Q: What is the target, and where is the site?

A: It is the endoribonuclease YoeB from Cyanophyceae, possibly just one domain of it. The site spans helices and a neighboring strand, and the binder is a nanobody. Each outcome and structure here reflects how a prediction model sees the interface; none is an experimental measurement.

Q: The target sequence is: MGDEGDIQRQREAVFQPEFIEDLEYWVSKDRKMALRILKIVKEILRDPFEGIGKPEPLKYEYSGCWSRRINQEHRLVYLVSEDRIDFLKARYHYE

The starting nanobody is: QVQLQESGGGLVQAGGSLRLSCAVSGITSSTLITYWYRQAPGKQRELVAIILDEDVKIYADSAKGRFTISRDNTKNTVYLQMDNLKPEDTAVYYCNAVNEDDDYWGQGTQVTVSS

How do they meet?

A: Numbering runs sequentially along each chain, not by an antibody scheme. The nanobody's CDR1 lies against target Val27, Leu35 and Leu38. CDR2 covers target Phe15, Ile20, Leu23, Leu38 and Val41, and its Asp53 forms a salt bridge with target Lys42. CDR3 gathers around target Arg31. All changes are made in the nanobody, each step building on the best design so far, the parent sequence.

Q: How does p.Val98Trp+p.Asp102Gly fare?

A: It ranks better and becomes the parent sequence. In CDR3, Val98 only rests against target Arg31, while tryptophan keeps that contact and hydrogen-bonds to the arginine's backbone. Position 102 has no stable contact either way, and binder Glu100 gains a salt bridge to target Lys39. The large indole plausibly helps, though neither change is isolated.

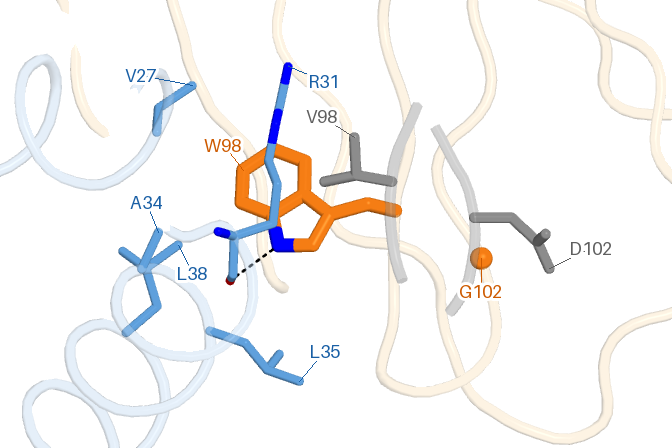
p.Val98Trp+p.Asp102Gly near target Arg31, Leu35 and Leu38, with old side chains gray, new ones orange and target residues blue. Dashes in these pictures mark polar contacts in a single prediction; only those that persist from model to model count as bonds in the text.

Q: Next is p.Ile33Leu+p.Asp53Ser+p.Asn99Tyr.

A: It is far inferior by the score, and the model cannot place it reliably. In the parent sequence, Ile33 touches target Leu35 and Leu38, Asn99 grazes Leu35, and Asp53 pairs with target Lys42. Serine lacks the charge for that pairing, one possible cause.

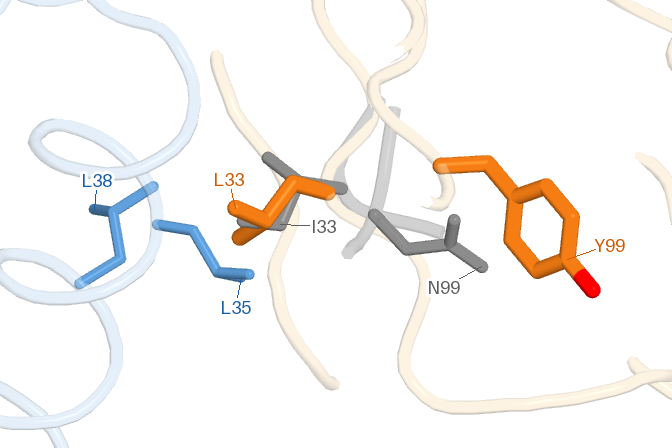
p.Ile33Leu+p.Asn99Tyr overlaid on the earlier pose, beside target Leu35 and Leu38.

Q: And p.Thr28Ala+p.Val56Ser+p.Trp98Leu?

A: This is predicted to diminish binding sharply, leaving no dependable pose. Thr28 has no lasting contact to lose. However, serine removes Val56's nonpolar surface against target Val41 and Lys42, and leucine replaces the indole beside target Arg31. Either could matter.

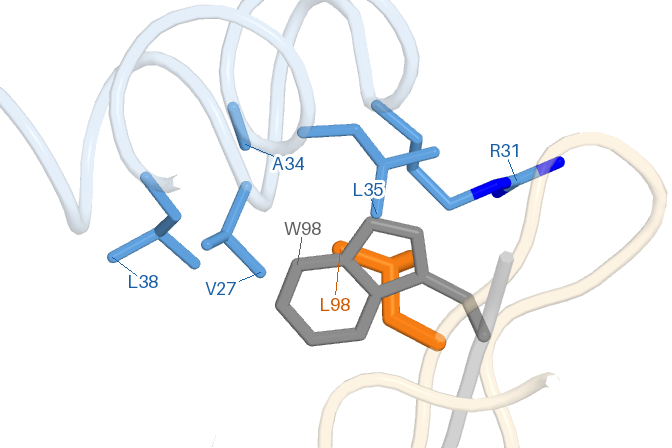
p.Trp98Leu among target Val27, Arg31, Leu35 and Leu38.

Q: What about p.Ile58Leu+p.Asp103Leu?

A: The pair is superior by the score and is carried forward. In CDR2, Ile58 touches target Phe15, whereas leucine also reaches Ala13 and Phe87. In CDR3, position 103 trades its salt bridge with target Arg31 for nonpolar contact with Val27. The pose shifts, bringing binder Leu47 and Ile50 onto target Phe15. Fuller coverage of this hydrophobic patch may outweigh the lost charge pair.

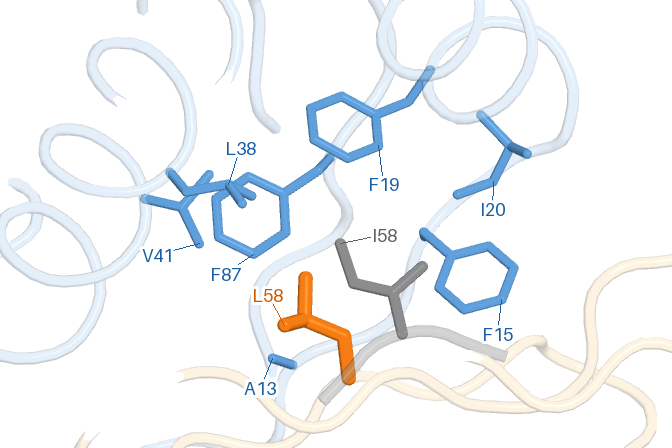
p.Ile58Leu near target Ala13, Phe15 and Phe87.

Q: What follows from p.Asp53His+p.Tyr59Phe+p.Asn99Ser?

A: It ranks far worse, with its placement uncertain. Tyr59 hydrogen-bonds to target Ala13 and Phe15, and Asn99 to target Arg31, but both use their backbones, which the replacements retain. Losing Asp53's charge opposite target Lys42 is the likelier suspect.

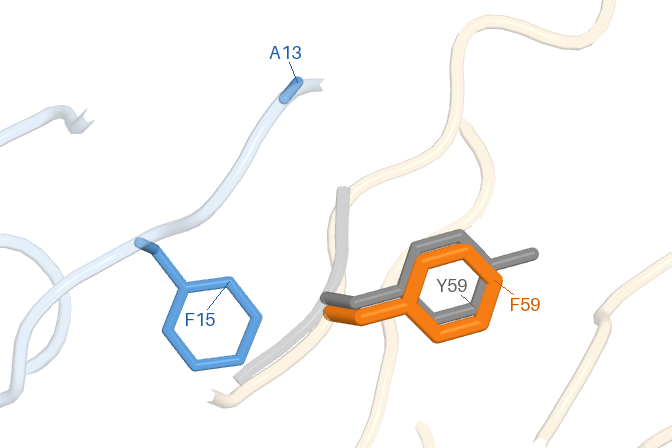
p.Tyr59Phe superimposed on the earlier pose, with target Ala13 and Phe15.

Q: How about p.Tyr35Trp+p.Ile50Tyr?

A: Binding is predicted to diminish greatly. CDR1's Tyr35 only brushes target Leu23 and Val27, while tryptophan presses against both and Glu24. At CDR2 position 50, tyrosine keeps target Phe15 and adds Leu38. Yet binder Leu58 loses target Phe87, and Tyr59 its backbone bond to target Ala13. The added bulk may pry the nanobody off the strand.

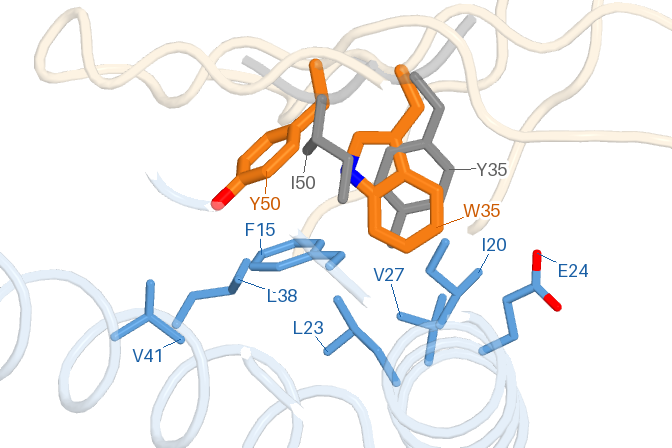
p.Ile50Tyr+p.Tyr35Trp with target Phe15, Leu23, Val27 and Leu38.

Q: And p.Leu58Phe+p.Asp101Glu?

A: By the score, it is far inferior. Phenylalanine keeps target Ala13 and Phe15 but exchanges Phe87 for Val41 and Leu45, and binder Tyr59 again loses its bond to Ala13. Position 101 skims target Arg31 either way. The ring may fit poorly where leucine sits.

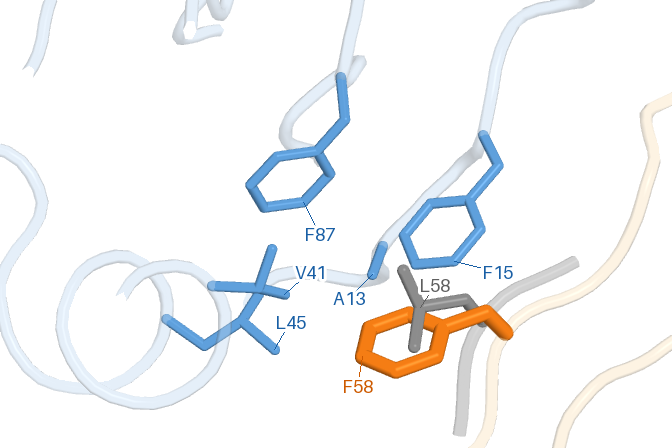
p.Leu58Phe among target Ala13, Phe15, Val41, Leu45 and Phe87.

Q: What does p.Leu58Ile+p.Leu103Tyr do?

A: It ranks much worse. Isoleucine holds target Ala13 and Phe15 but misses Phe87, and binder Ala60 and Asp61 lose contact with target Phe15 and Gln16, respectively. Tyrosine at 103 still meets target Val27. Leucine branches farther from the backbone than isoleucine, which may suit position 58.

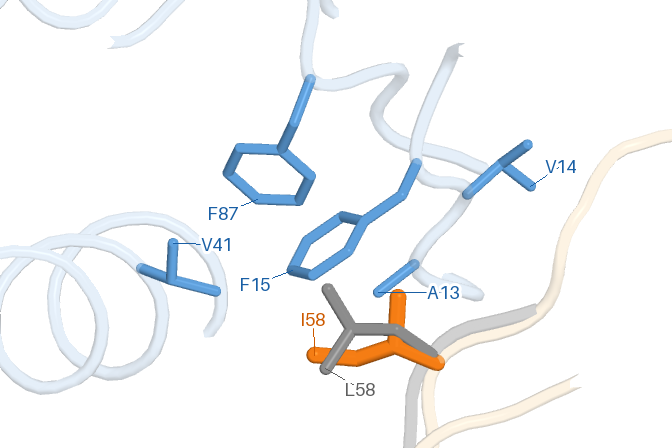
p.Leu58Ile beside target Ala13, Phe15 and Phe87.

Q: Then p.Leu58Tyr+p.Asp101Val?

A: A steep drop in binding is predicted. Tyrosine leaves target Ala13 and Phe87 for Val14 and Ile20, keeping Phe15, and binder Tyr59's bond to Ala13 disappears. Val101 gains a backbone hydrogen bond to target Arg31, apparently too little to compensate.

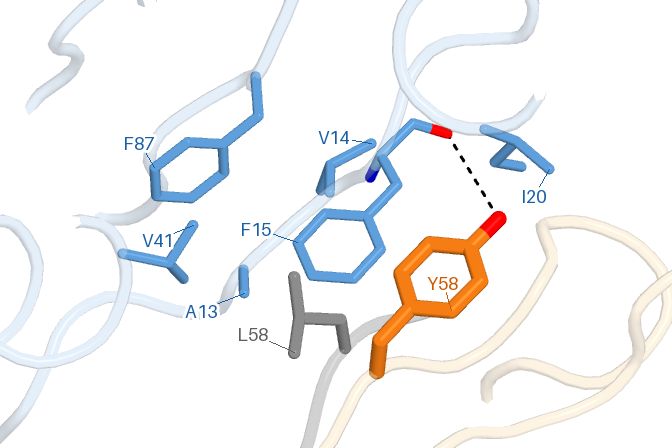
p.Leu58Tyr near target Val14, Phe15 and Ile20.

Q: Where does p.Ile33Leu+p.Leu52Thr+p.Leu103Pro land?

A: It is markedly inferior by the score. Positions 33 and 52 still touch target Leu38, but the shorter threonine drops Lys42, and proline gives up target Val27, merely grazing Arg31. Binder Leu58 gains target Phe19 while losing Ala13 and Phe87. The damage seems spread across the interface.

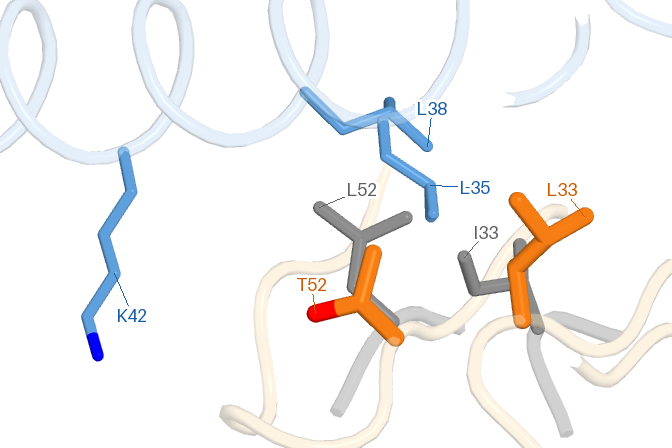
p.Ile33Leu+p.Leu52Thr with target Leu35, Leu38 and Lys42.

Q: What of p.Tyr35Val+p.Leu52Trp+p.Trp98Tyr?

A: That ranks far worse. Trp98 by now spans target Val27, Arg31, Ala34, Leu35 and Leu38, while the smaller tyrosine keeps only Val27 and Leu35. Valine at 35 loses tyrosine's light contacts, and Trp52 adds target Lys39. Binder Leu47 and Ile50 also leave target Phe15, so hydrophobic coverage thins in both regions.

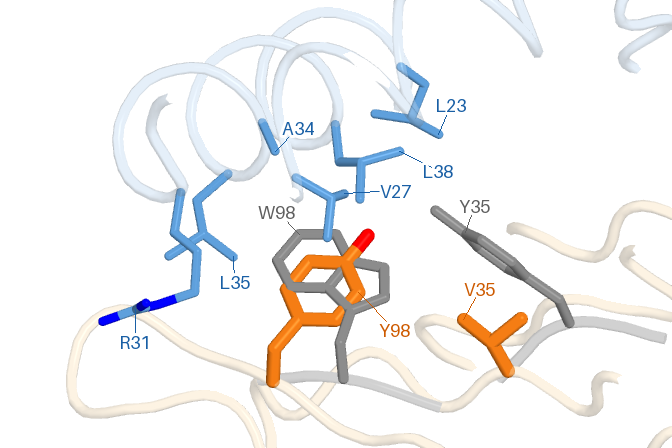
p.Trp98Tyr+p.Tyr35Val facing target Leu23, Val27, Arg31 and Leu35.

Q: And p.Asp53Asn+p.Trp98Tyr+p.Gly102Phe?

A: It is predicted to diminish binding heavily, and no trustworthy pose emerges. Asparagine resembles aspartate but cannot form the salt bridge to target Lys42. The broad indole at 98 also goes, and a ring replaces a glycine close to target Arg31. Their effects cannot be separated.

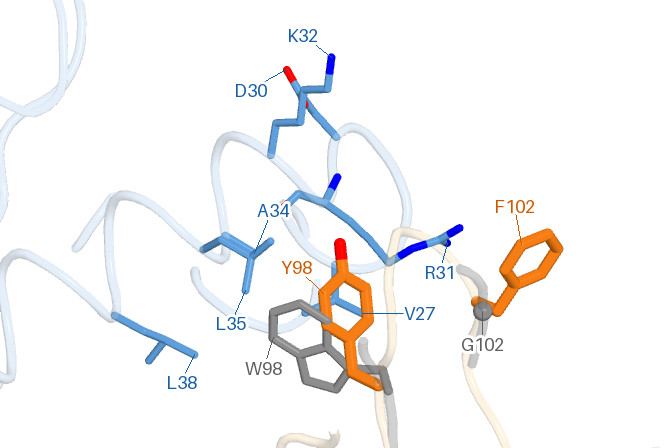
p.Trp98Tyr+p.Gly102Phe laid over the earlier pose, near target Val27, Arg31 and Leu35.

Q: How does p.Ile50Leu+p.Gly102Ser compare?

A: It ranks well below the parent sequence. Ile50 rests on target Phe15, whereas leucine only brushes Leu23. Position 102 stays marginal to target Arg31, and binder Leu103 loses target Val27. Shape, beyond hydrophobicity alone, seems to matter at 50.

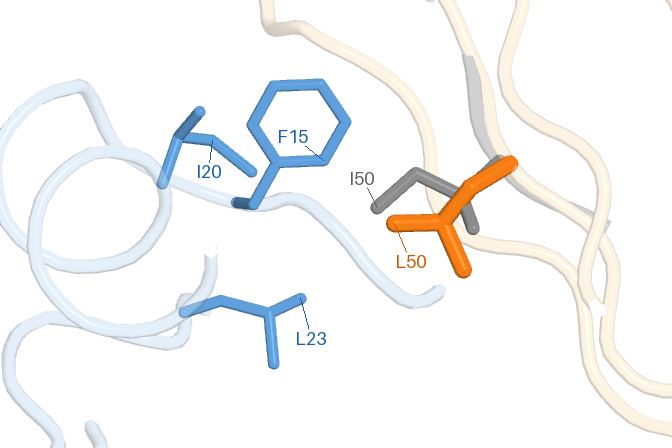
p.Ile50Leu beside target Phe15, Ile20 and Leu23.

Q: What comes of p.Ile33Val+p.Val56Thr+p.Asn99Ser?

A: It is predicted to boost binding and becomes the parent sequence. Each position keeps its target partner: 33 with Leu38, 56 with Lys42, and 99 with Arg31 through a backbone hydrogen bond. Elsewhere, binder Thr31 gains target Leu35 and binder Leu58 adds target Phe19 and Val41, while a few contacts fade, including Leu103's with target Val27. The changed residues' own contacts do not explain the gain; a subtle reseating might.

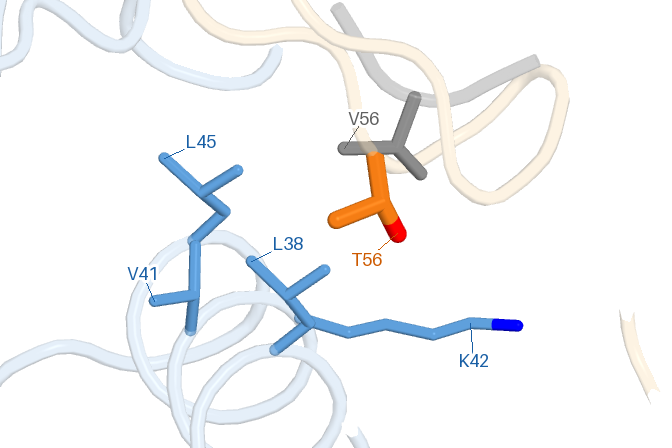
p.Val56Thr near target Leu38, Val41, Lys42 and Leu45.

Q: Next, p.Leu52Ser+p.Glu100Asp?

A: It is far inferior by the score, with no reliable placement. Leu52 lies against target Leu38, and Glu100 along target Lys32 and Leu35. Both replacements are shorter and serine is polar, so both contacts may suffer.

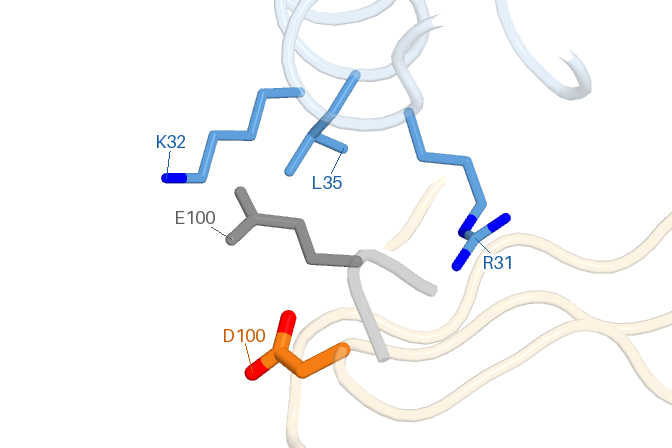
p.Glu100Asp overlaid on the earlier pose, with target Arg31, Lys32 and Leu35.

Q: And p.Asp53Gly+p.Tyr59Phe?

A: This ranks much worse, and the pose is unresolved. Glycine removes the side chain that pairs with target Lys42. Phenylalanine could still make the backbone bonds to target Ala13 and Phe15, so suspicion falls on position 53, although the missing hydroxyl is not cleared.

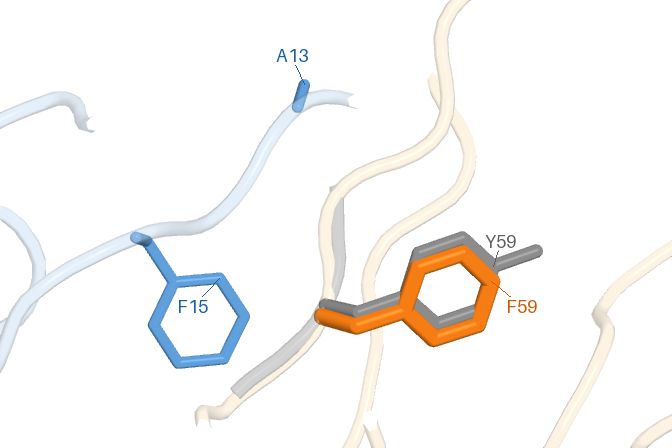
p.Tyr59Phe placed on the earlier pose, beside target Ala13 and Phe15.

Q: What about p.Asp53Gln+p.Asp55His+p.Leu103Met?

A: Predicted binding diminishes greatly, without a convincing pose. Asp55 only skims target Gln10, Lys42 and Leu45, as Leu103 now does target Val27 and Arg31. Removing both acids near Lys42, including its salt-bridge partner, plausibly costs most.

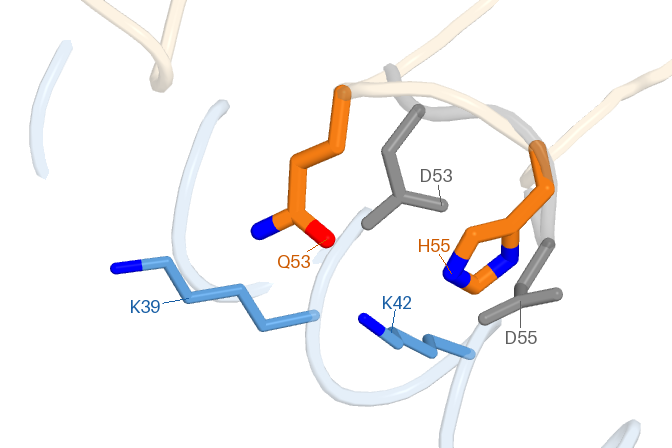
p.Asp55His+p.Asp53Gln near target Lys39 and Lys42.

Q: How does p.Lys57Arg+p.Ser99Val+p.Asp101Ala do?

A: It is strongly inferior by the score and cannot be placed with confidence. Lys57 and Asp101 lightly touch target Ala13 and Arg31, respectively, and Ser99 bonds to Arg31 through its backbone. These contacts do not explain so large a fall.

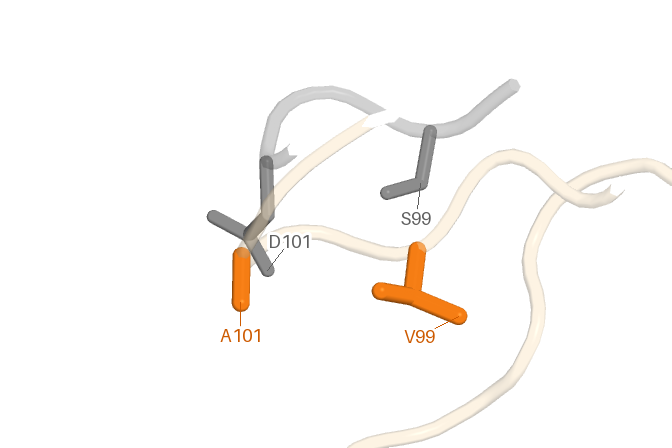
p.Ser99Val+p.Asp101Ala, with no target residue near enough to draw.

Q: And p.Leu58Phe+p.Glu100Pro?

A: It ranks far worse, with no settled pose. Leu58 nests among target Ala13, Phe15, Phe19, Val41 and Phe87, where a ring may not fit. Proline also removes Glu100's reach to target Lys32 and Leu35 and may distort CDR3.

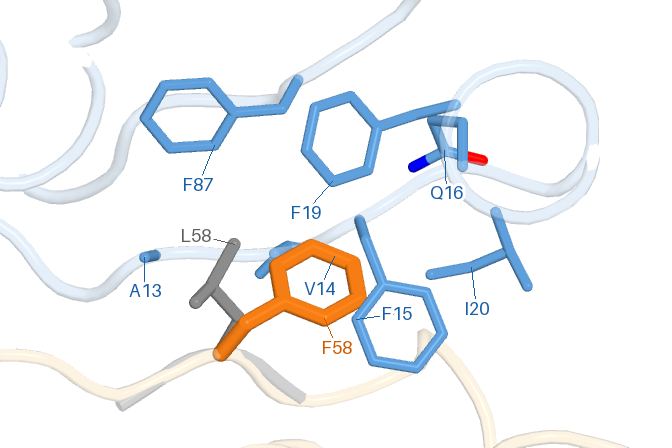
p.Leu58Phe superimposed on the earlier pose, among target Ala13, Phe15, Phe19 and Phe87.

Q: Which design is best overall?

A: The one carrying p.Ile33Val+p.Val56Thr+p.Ile58Leu+p.Val98Trp+p.Asn99Ser+p.Asp102Gly+p.Asp103Leu. It ranks far better than the start, and its interface is confidently predicted.

Its sequence is: QVQLQESGGGLVQAGGSLRLSCAVSGITSSTLVTYWYRQAPGKQRELVAIILDEDTKLYADSAKGRFTISRDNTKNTVYLQMDNLKPEDTAVYYCNAWSEDGLYWGQGTQVTVSS

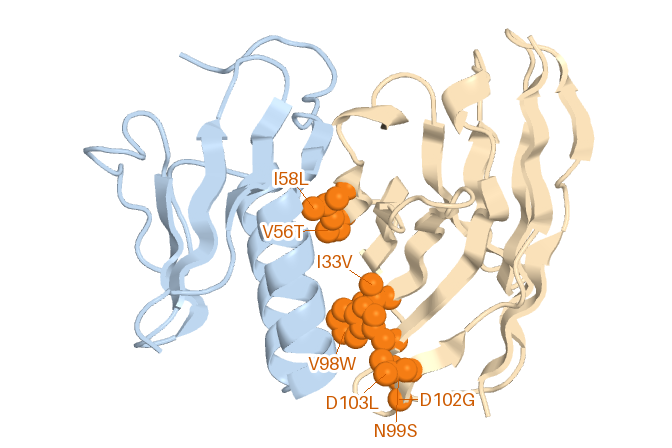
The final complex, with the target pale blue, the binder pale orange and side chains that differ from the start as orange spheres.

Q: What does this target want from a binder?

A: The predictions favor well-fitted hydrophobic side chains in two regions. Around target Phe15, they favor binder Leu58, supported by Leu47 and Ile50, with Tyr59's backbone bonded to the target strand. Along the helical surface from target Val27 to Leu38, they favor a broad tryptophan at binder position 98, with aliphatic residues at 33 and 52 against Leu38.

Charge pairs border these patches. Binder Asp53 meets target Lys42, and every variant lacking that acid loses a dependable pose. Framework Arg45, Asp61 and Lys64 pair with target Glu24, Arg84 and Glu12, respectively, though no step tests them.

The predictions disfavor neutralizing position 53, shrinking 98, placing rings or isoleucine at 58, adding bulk at 35 and 50 together, and putting small polar residues at 52. Since every step combines changes, each of these preferences remains an inference.